Side-chain chemistry at an antibody interface with a DUF4398 protein

How does an antibody hold a helical surface where charged, polar and greasy side chains lie side by side? Covering the hydrocarbon is favorable, but polar neighbors that lose their water need something in return. That was the problem posed by this site on a DUF4398 domain-containing protein from Gammaproteobacteria.

The target sequence was: MSDARQAIRSAEAVGALQRSPQTLMEAQHLLREAQTHLESGAYEDARQYALDARRQAIKAREMALRKNNTFDSNQTP

The starting antibody Fv was: VH: QVQLVQSGAEVKKPGASVKVSCKAFGYTFTSYFIHWVRQAPGQGLEWVGWIDPNNGDTNYAQKFQGRVTMTRDTSISTAYMELSRLRSDDTAVYYCARFLSPEWDQDIWGQGTMVTVSS VL: DIQMTQSPSSVSASVGDRVTIACRASESISYLLNWYQQRPGKAPQLLIYAAKNLLSGVPSRFSGSGSGTDFTLTINSLQPEDFATYYCQQFKSEPWTFGGGTKLEIK

Here is the predicted structure of the unmutated complex.
């Protein structure tokens, strides 16, 4: 949980909300899922969501630092 | 307590400039972008642009390009927006904001600064 | 620029009513849409981010739905404090354009 929160904070600090908003929002969504599962006692699911949240936050940060007009993948929700 | 506090109301004549300040309290000023949004009386919200307080980078909406300048002073945790060559349709309340912080599940807005442009 | 069209521009309703406000984007914005509430004389406040996520402290009678170009804010069982103006805003690309607003008035 704290590792994922720190990764999100680091991404925000380099402007990921402005420069890679979709990837940052996915990280935040996964963090909320982790918290929900933690509160219900589903600890293994909570751990997996937290790891995925951290991964997406790191990706969002890297995309923001590159300052390009496209995502690393050609993905659209 | 996290807050953004703006400078007081301004009355200007057409052709003048105005500089609005926005002082941050209770958080690390350089870690979050500051956005500026205006609202003409009885009208909707209009995005003006943002500043990255860490390095001074800015991005402005096209209609303000060439007339708006956003700056900051990190030693006093303060962002500024200056709008030049004022005209009557620049009359609005100007807000500074730290938009959504996903970590804290919150946004923070200043109280607004009324800028009136009249002859 | 991505245009955001909000409807209706105003609505009169009574306490206890269900109200639906629509927002349409001129191109797909995925789920990258926020909803704000603005009470008279106050700054806007975020209610819902990324189409569906309620901010902490927002009552559960508020809900958001939609993706792509068509989005909806729903208020179930209106309360007196809900009479305000509501704005959508896209954050997919700059400029971060707002809808024109929907003023919710007491009937």
């Amino acid at each position: 949980m704290s590792d994922a929160r720190q990764a999100i904070r680091s991404a925000e600090a380099v402007g990921a909300l402005q420069r890679s908003p979709q990837t940052l929002m996915e990280a935040q969504h996964l963090l909320r899922e982790a918290q929900t599962h933690l509160e219900s006692g589903a600890y293994e699911d909570a751990r997996q969501y937290a790891l995925d949240a951290r991964r997406q936050a790191i990706k969002a940060r890297e995309m923001a630092l590159r300052k390009n007009n496209t995502f690393d993948s050609n993905q659209t929700p | 307590q996290v807050q953004l506090v703006q400078s007081g109301a301004e009355v200007k004549k057409p052709g003048a400039s105005v500089k609005v300040s926005c002082k941050a309290f209770g958080y690390t000023f350089t870690s979050y972008f500051i956005h500026w949004v205006r609202q003409a009386p009885g009208q909707g919200l209009e995005w003006v642009g943002w500043i990255d307080p860490n390095n001074g980078d800015t991005n402005y909406a096209q209609k303000f390009q060439g007339r708006v300048t956003m700056t900051r002073d990190t030693s006093i945790s303060t962002a500024y927006m200056e709008l030049s060559r004022l005209r009557s349709d620049d009359t609005a309340v100007y807000y500074c904001a730290r938009f959504l912080s996903p970590e804290w599940d919150q946004d923070i807005w200043g109280q607004g600064t009324m800028v009136t442009v009249s002859s | 620029d991505i245009q955001m069209t909000q409807s209706p521009s105003s609505v009169s309703a009574s306490v206890g009513d269900r109200v639906t406000i629509a927002c349409r984007a001129s191109e797909s914005i995925s789920y990258l849409l926020n909803w704000y509430q603005q009470r008279p004389g106050k700054a806007p406040q975020l209610l819902i981010y990324a189409a569906k996520n309620l901010l902490s402290g927002v009552p559960s009678r508020f809900s958001g739905s939609g993706s792509g170009t068509d989005f909806t804010l729903t208020i179930n069982s209106l309360q007196p404090e809900d009479f305000a103006t509501y704005y959508c805003q896209q954050f997919k690309s700059e400029p971060w354009t707002f809808g024109g607003g929907t003023k919710l008035e007491i009937k």

All structures and binding outcomes described here were computed rather than measured. HC and LC mark the antibody's heavy and light chains, and residues without either label belong to the target. Numbering runs sequentially along each chain.

The first variant, LC Lys92Arg, changed a CDR-L3 lysine that only grazed Pro21. Predicted affinity stayed about the same. Arginine brushed Pro21 and Gln22, and probably just exchanged one peripheral positive charge for another. The starting design remained the current lead.

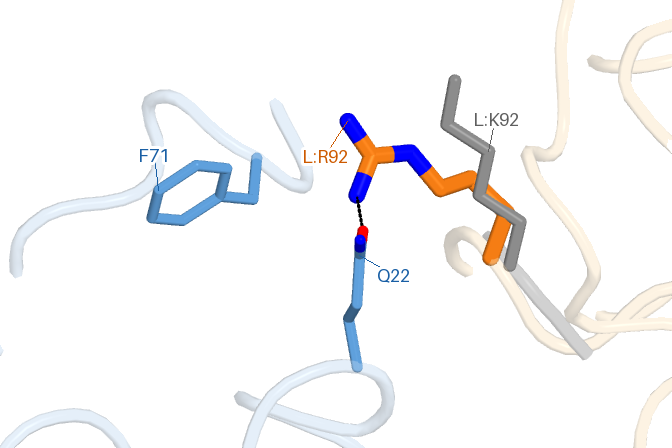
LC Lys92Arg is shown with Gln22 and Phe71, with the old side chain gray, the new one orange and target residues blue. The close-ups each come from a single predicted structure, whose polar contacts are dashed; the text goes by what most predictions agree on, which may be fewer bonds.

LC Tyr31Arg replaced a CDR-L1 tyrosine that lay against Gln22 and Met25 and hydrogen-bonded to the Gln22 backbone. This variant ranked far worse. It had no reliable pose, so any explanation is tentative, but a flexible, charged chain may have been a poor substitute for a ring against methionine.

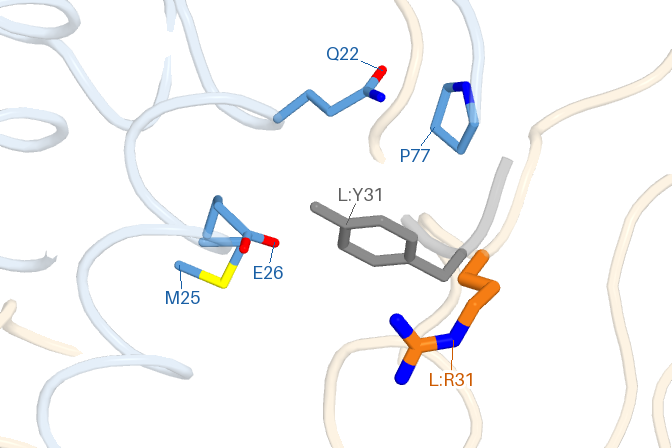
LC Tyr31Arg is overlaid on the earlier pose, with Gln22, Met25 and Glu26.

In CDR-H3, HC Pro102Asn changed a proline nestled among Glu12, Leu24, Met25 and Gln28. Predicted affinity decreased sharply. The asparagine could not be placed with confidence; its polar amide presumably suited this partly hydrophobic patch poorly.

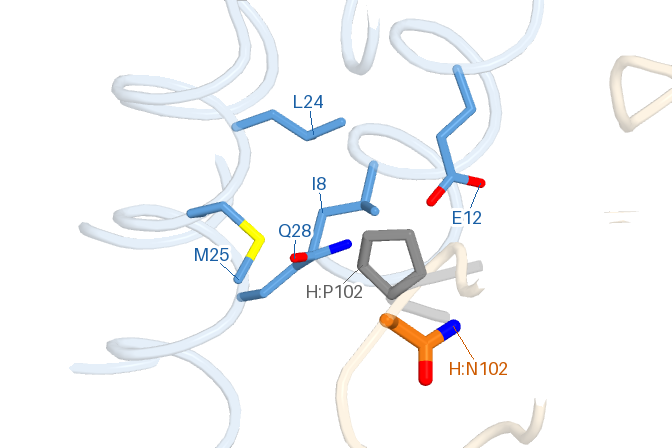
HC Pro102Asn appears with Ile8, Glu12, Leu24, Met25 and Gln28.

LC Tyr49Ile altered a framework residue that rested on Met25 and Gln28 and hydrogen-bonded to Gln28 and Arg32. The modelled interaction got much weaker. No dependable structure emerged, though isoleucine's lack of both a flat ring and a hydroxyl offered a plausible reason.

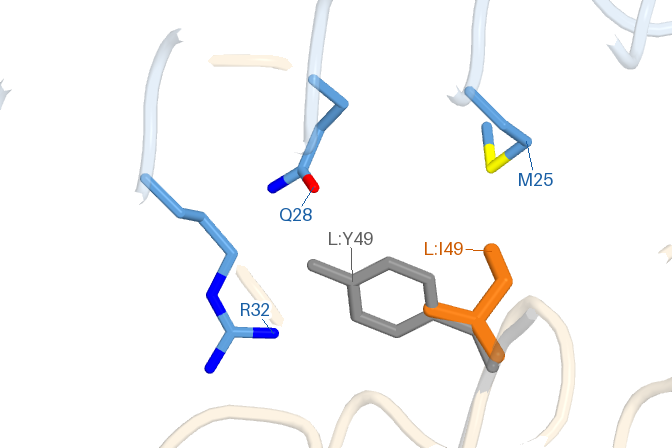
LC Tyr49Ile is overlaid on the earlier pose, with Met25, Gln28 and Arg32.

HC Asp105Pro replaced a CDR-H3 aspartate that had no persistent contact with the target. Predicted affinity increased, and this variant became the current lead. Proline itself only skimmed Gln28, but HC Glu103 and HC Trp104 now met Arg5, and LC Ser30 hydrogen-bonded to Gln22. Because proline restricts the backbone, the benefit may have come through the shape of the loop.

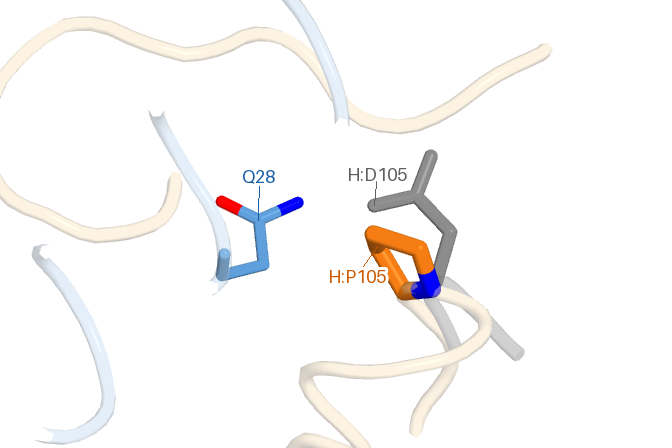
HC Asp105Pro is shown beside Gln28.

On that background, LC Tyr49Ala cut back the tyrosine, which here touched Met25 and hydrogen-bonded to Gln28. It ranked far worse, and its pose was uncertain. Neither a small nor a branched aliphatic side chain had served, suggesting that the position needed tyrosine's reach, ring or hydroxyl.

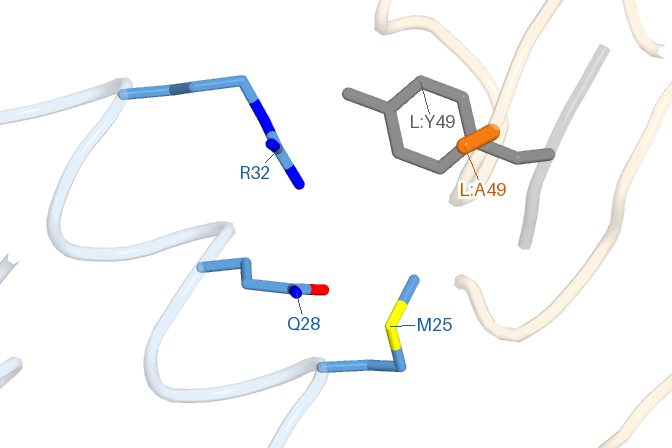
LC Tyr49Ala appears with Met25, Gln28 and Arg32.

LC Tyr31Glu put an acid in place of the tyrosine that covered Met25 and bonded to the Gln22 backbone. Predicted affinity was much lower, with no trustworthy pose to inspect. Since both charges had fared badly here, losing the ring seemed a better explanation than the sign of the charge.

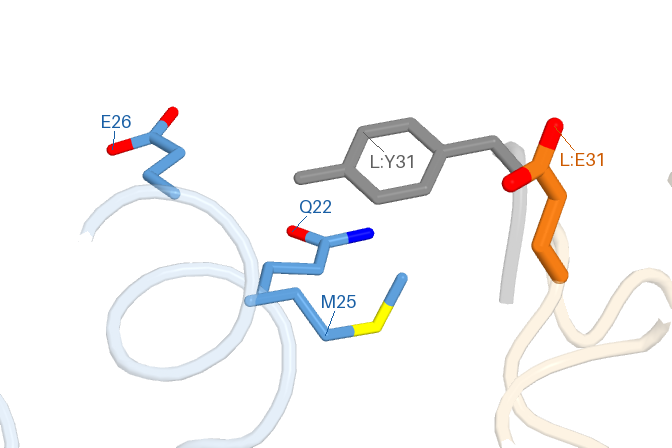
LC Tyr31Glu is shown with Gln22, Met25 and Glu26.

HC Tyr32His exchanged a CDR-H1 ring that leaned on Glu12 for a smaller one. The modelled interaction got stronger, and the substitution joined HC Pro105 in the current lead. Histidine kept the contact and added a hydrogen bond to Glu12, which probably helped. Elsewhere, the hydrogen bonds from HC Ser101 to Glu12 and from LC Ser30 and LC Tyr31 to Gln22 disappeared, so the contacts explained the gain only partly.

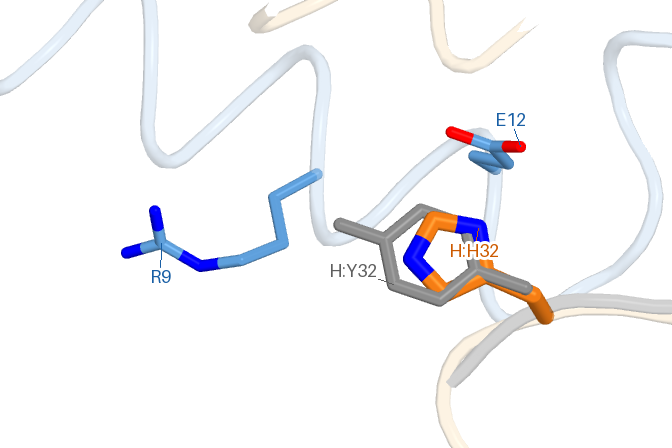
HC Tyr32His appears with Arg9 and Glu12.

Next came HC Pro102Leu/Glu103Leu. In the current lead, the proline touched Leu24, Met25 and Gln28. The glutamate lay along Arg5 and Arg9, with a salt bridge to Arg9 and a hydrogen bond from its backbone to Arg5. The pair ranked better, and both leucines were carried forward.

HC Leu102 kept proline's partners, reached Ile8 and Glu12, and made backbone hydrogen bonds to Glu12 and Gln28. HC Leu103 settled against Arg5, Ile8 and Arg9. Farther away, HC Asn54 bonded to the Ala13 backbone and LC Ser30 regained Gln22, while HC Leu100 eased off Met25 and HC Trp104 off Arg5. Leucine has the backbone NH that proline lacks, and arginine has a hydrocarbon stem, so backbone bonding and nonpolar burial plausibly outweighed the lost salt bridge. Neither substitution could be credited alone.

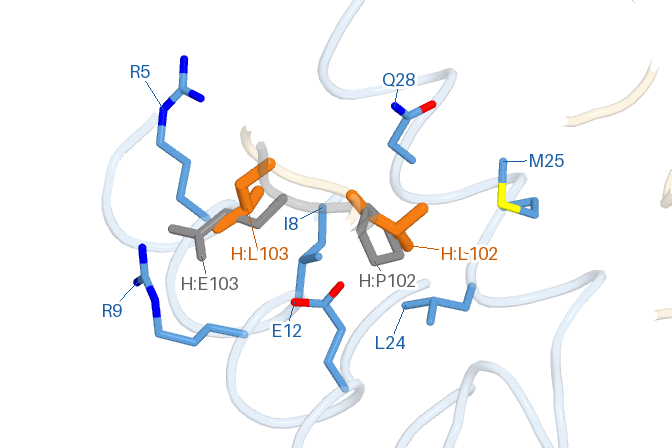
HC Pro102Leu/Glu103Leu is shown with Arg5, Ile8, Arg9, Glu12, Leu24, Met25 and Gln28.

HC Leu102Ile/LC Tyr49Phe changed two residues that each touched Met25 and hydrogen-bonded to Gln28, the leucine through its backbone. Predicted affinity decreased steeply. Both bonds to Gln28 were gone. Phenylalanine stayed on Met25, while isoleucine traded Met25 for Leu17. The missing hydroxyl, the branching nearer the backbone, or both could have been responsible, conservative as these substitutions looked.

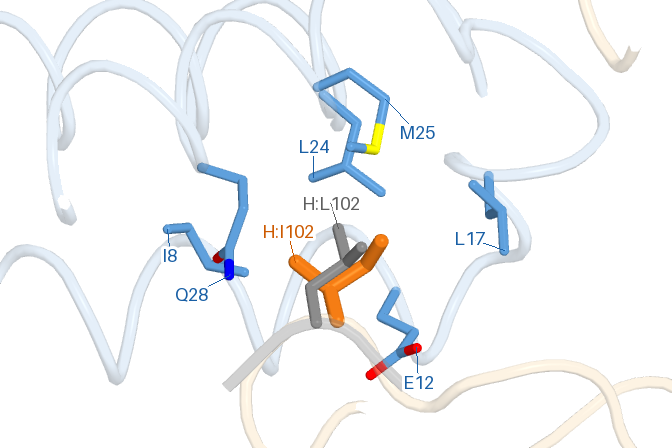
HC Leu102Ile appears with Ile8, Glu12, Leu17, Leu24, Met25 and Gln28.

HC Leu103Phe enlarged the side chain lying against Arg5, Ile8 and Arg9. The result was a much weaker modelled interaction. Phenylalanine kept Ile8 and Arg9 but lost Arg5, and HC His35 lost its hydrogen bond to Gln18. The rigid ring may have fitted poorly and disturbed the wider interface; new polar contacts, including a salt bridge from HC Asp52 to Arg19, evidently did not compensate.

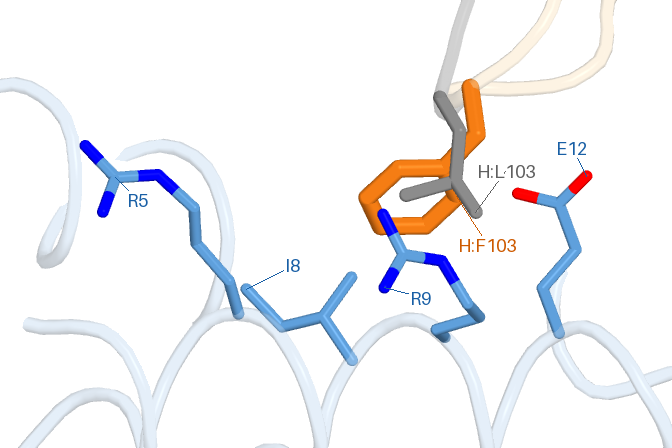
HC Leu103Phe is shown with Arg5, Ile8, Arg9 and Glu12, the earlier binder overlaid on the new pose.

HC Ser31Asn/Asp52Asn changed a CDR-H1 serine that grazed Glu12 and Ala13 and a CDR-H2 aspartate that grazed Ala13. This variant ranked worse. Both asparagines merely brushed Ala13, which explained little. The cost may have been indirect, since HC His32 packing on Glu12, the HC Asn54 bond to Ala13 and HC Leu102 contact with Ile8 were lost, although LC Glu94 gained a salt bridge to Arg19.

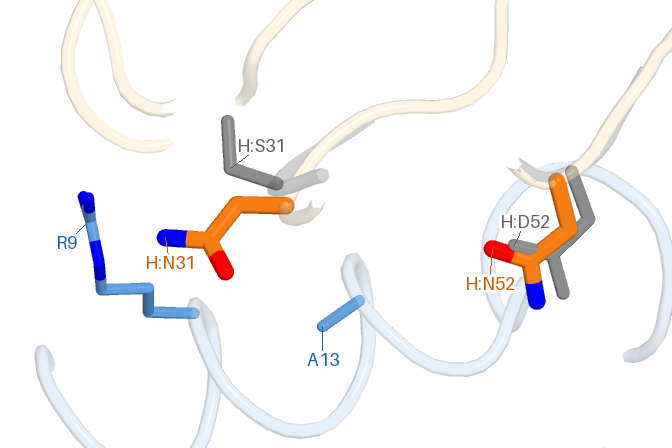
HC Ser31Asn/Asp52Asn appears with Arg9 and Ala13.

In HC Leu100Ile/Leu103Glu, the first leucine had lightly touched Glu12, Leu17 and Met25, and the second had covered Arg5, Ile8 and Arg9. Predicted affinity was far lower. The pose shifted, with isoleucine skimming Glu12 and Leu17 and glutamate recovering the Arg9 salt bridge but leaving Arg5 and Ile8. Salt bridges also formed to Arg19. Nonpolar coverage seemed more valuable than charge pairing, although the two substitutions were not separated.

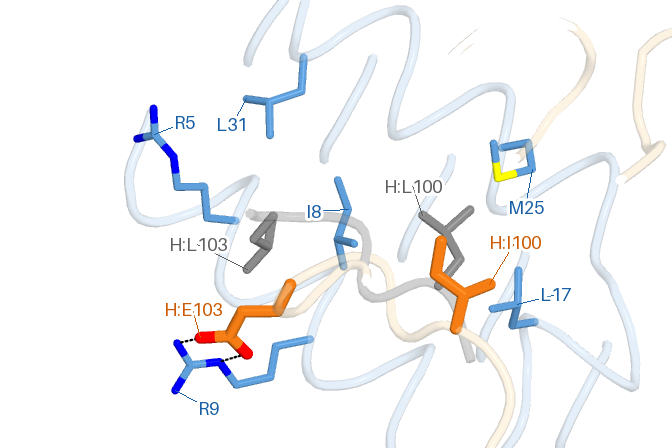
HC Leu100Ile/Leu103Glu is shown with Arg5, Ile8, Arg9, Leu17, Met25 and Leu31.

HC Pro105Asp restored the starting aspartate where proline had been just within reach of Gln28. The ranking was essentially unchanged, and the current lead kept proline. Aspartate again found no lasting partner, while some contacts elsewhere were exchanged for others. Proline's earlier advantage apparently depended on its surroundings, perhaps mattering less once the loop carried the new leucines.

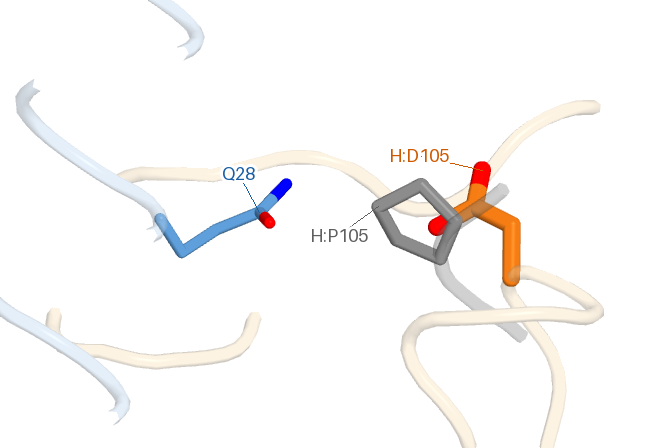
HC Pro105Asp appears beside Gln28.

HC Ser101Gly/Leu102Glu replaced a serine that brushed Glu12 and the leucine seated among Ile8, Glu12, Leu24, Met25 and Gln28. The modelled interaction got far weaker. Glycine still grazed Glu12, but glutamate touched only Arg9, and HC Leu103 lost Arg5 and Ile8. An acid was probably unwelcome in a greasy patch beside Glu12, though glycine's flexibility may have contributed.

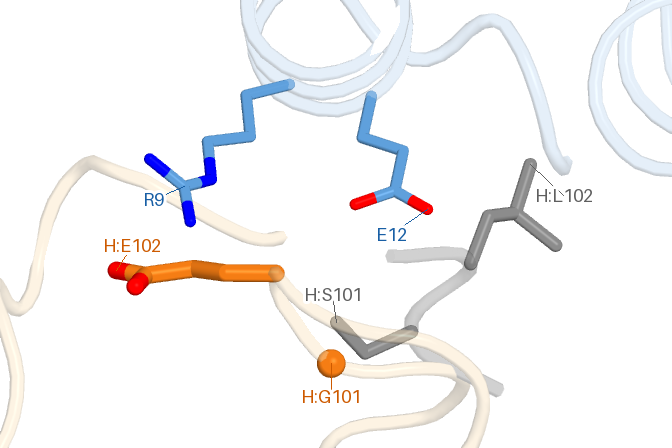
HC Ser101Gly/Leu102Glu is shown with Arg9 and Glu12, the earlier binder overlaid on the new pose.

The best design overall carried HC Tyr32His/Pro102Leu/Glu103Leu/Asp105Pro with an unchanged light chain. It ranked far better than the start, and its interface was predicted with confidence.

Its sequence was: VH: QVQLVQSGAEVKKPGASVKVSCKAFGYTFTSHFIHWVRQAPGQGLEWVGWIDPNNGDTNYAQKFQGRVTMTRDTSISTAYMELSRLRSDDTAVYYCARFLSLLWPQDIWGQGTMVTVSS VL: DIQMTQSPSSVSASVGDRVTIACRASESISYLLNWYQQRPGKAPQLLIYAAKNLLSGVPSRFSGSGSGTDFTLTINSLQPEDFATYYCQQFKSEPWTFGGGTKLEIK

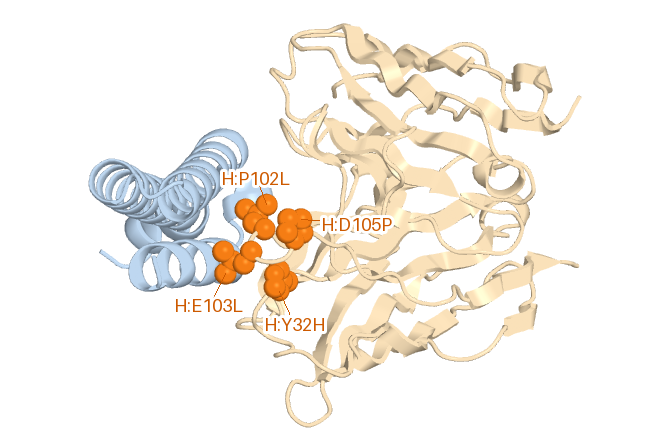
The whole final complex is shown with the target pale blue, the binder pale orange and side chains that differ from the start as orange spheres.

What, then, did this target want? The predictions favored leucines at HC 102 and 103, covering Ile8, Leu24, Met25 and the nearby arginines while the loop backbone bonded to Glu12 and Gln28. They favored histidine at HC 32 beside Glu12, and tyrosines at LC 31 and 49 around Met25. HC Phe33, HC His35, LC Phe91 and LC Trp96 supplied further contacts but were never varied. LC 92 accepted either lysine or arginine, and HC 105 eventually accepted either proline or aspartate.

The predictions argued against charge at LC 31, aliphatic replacements at LC 49, polar side chains at HC 102, and phenylalanine at HC 103. Paired substitutions also cast doubt on an acid at HC 103 and on giving up the hydrogen bonds to Gln28. Despite the charges on this surface, well-fitted nonpolar side chains and neutral hydrogen-bonding groups generally ranked above added salt bridges.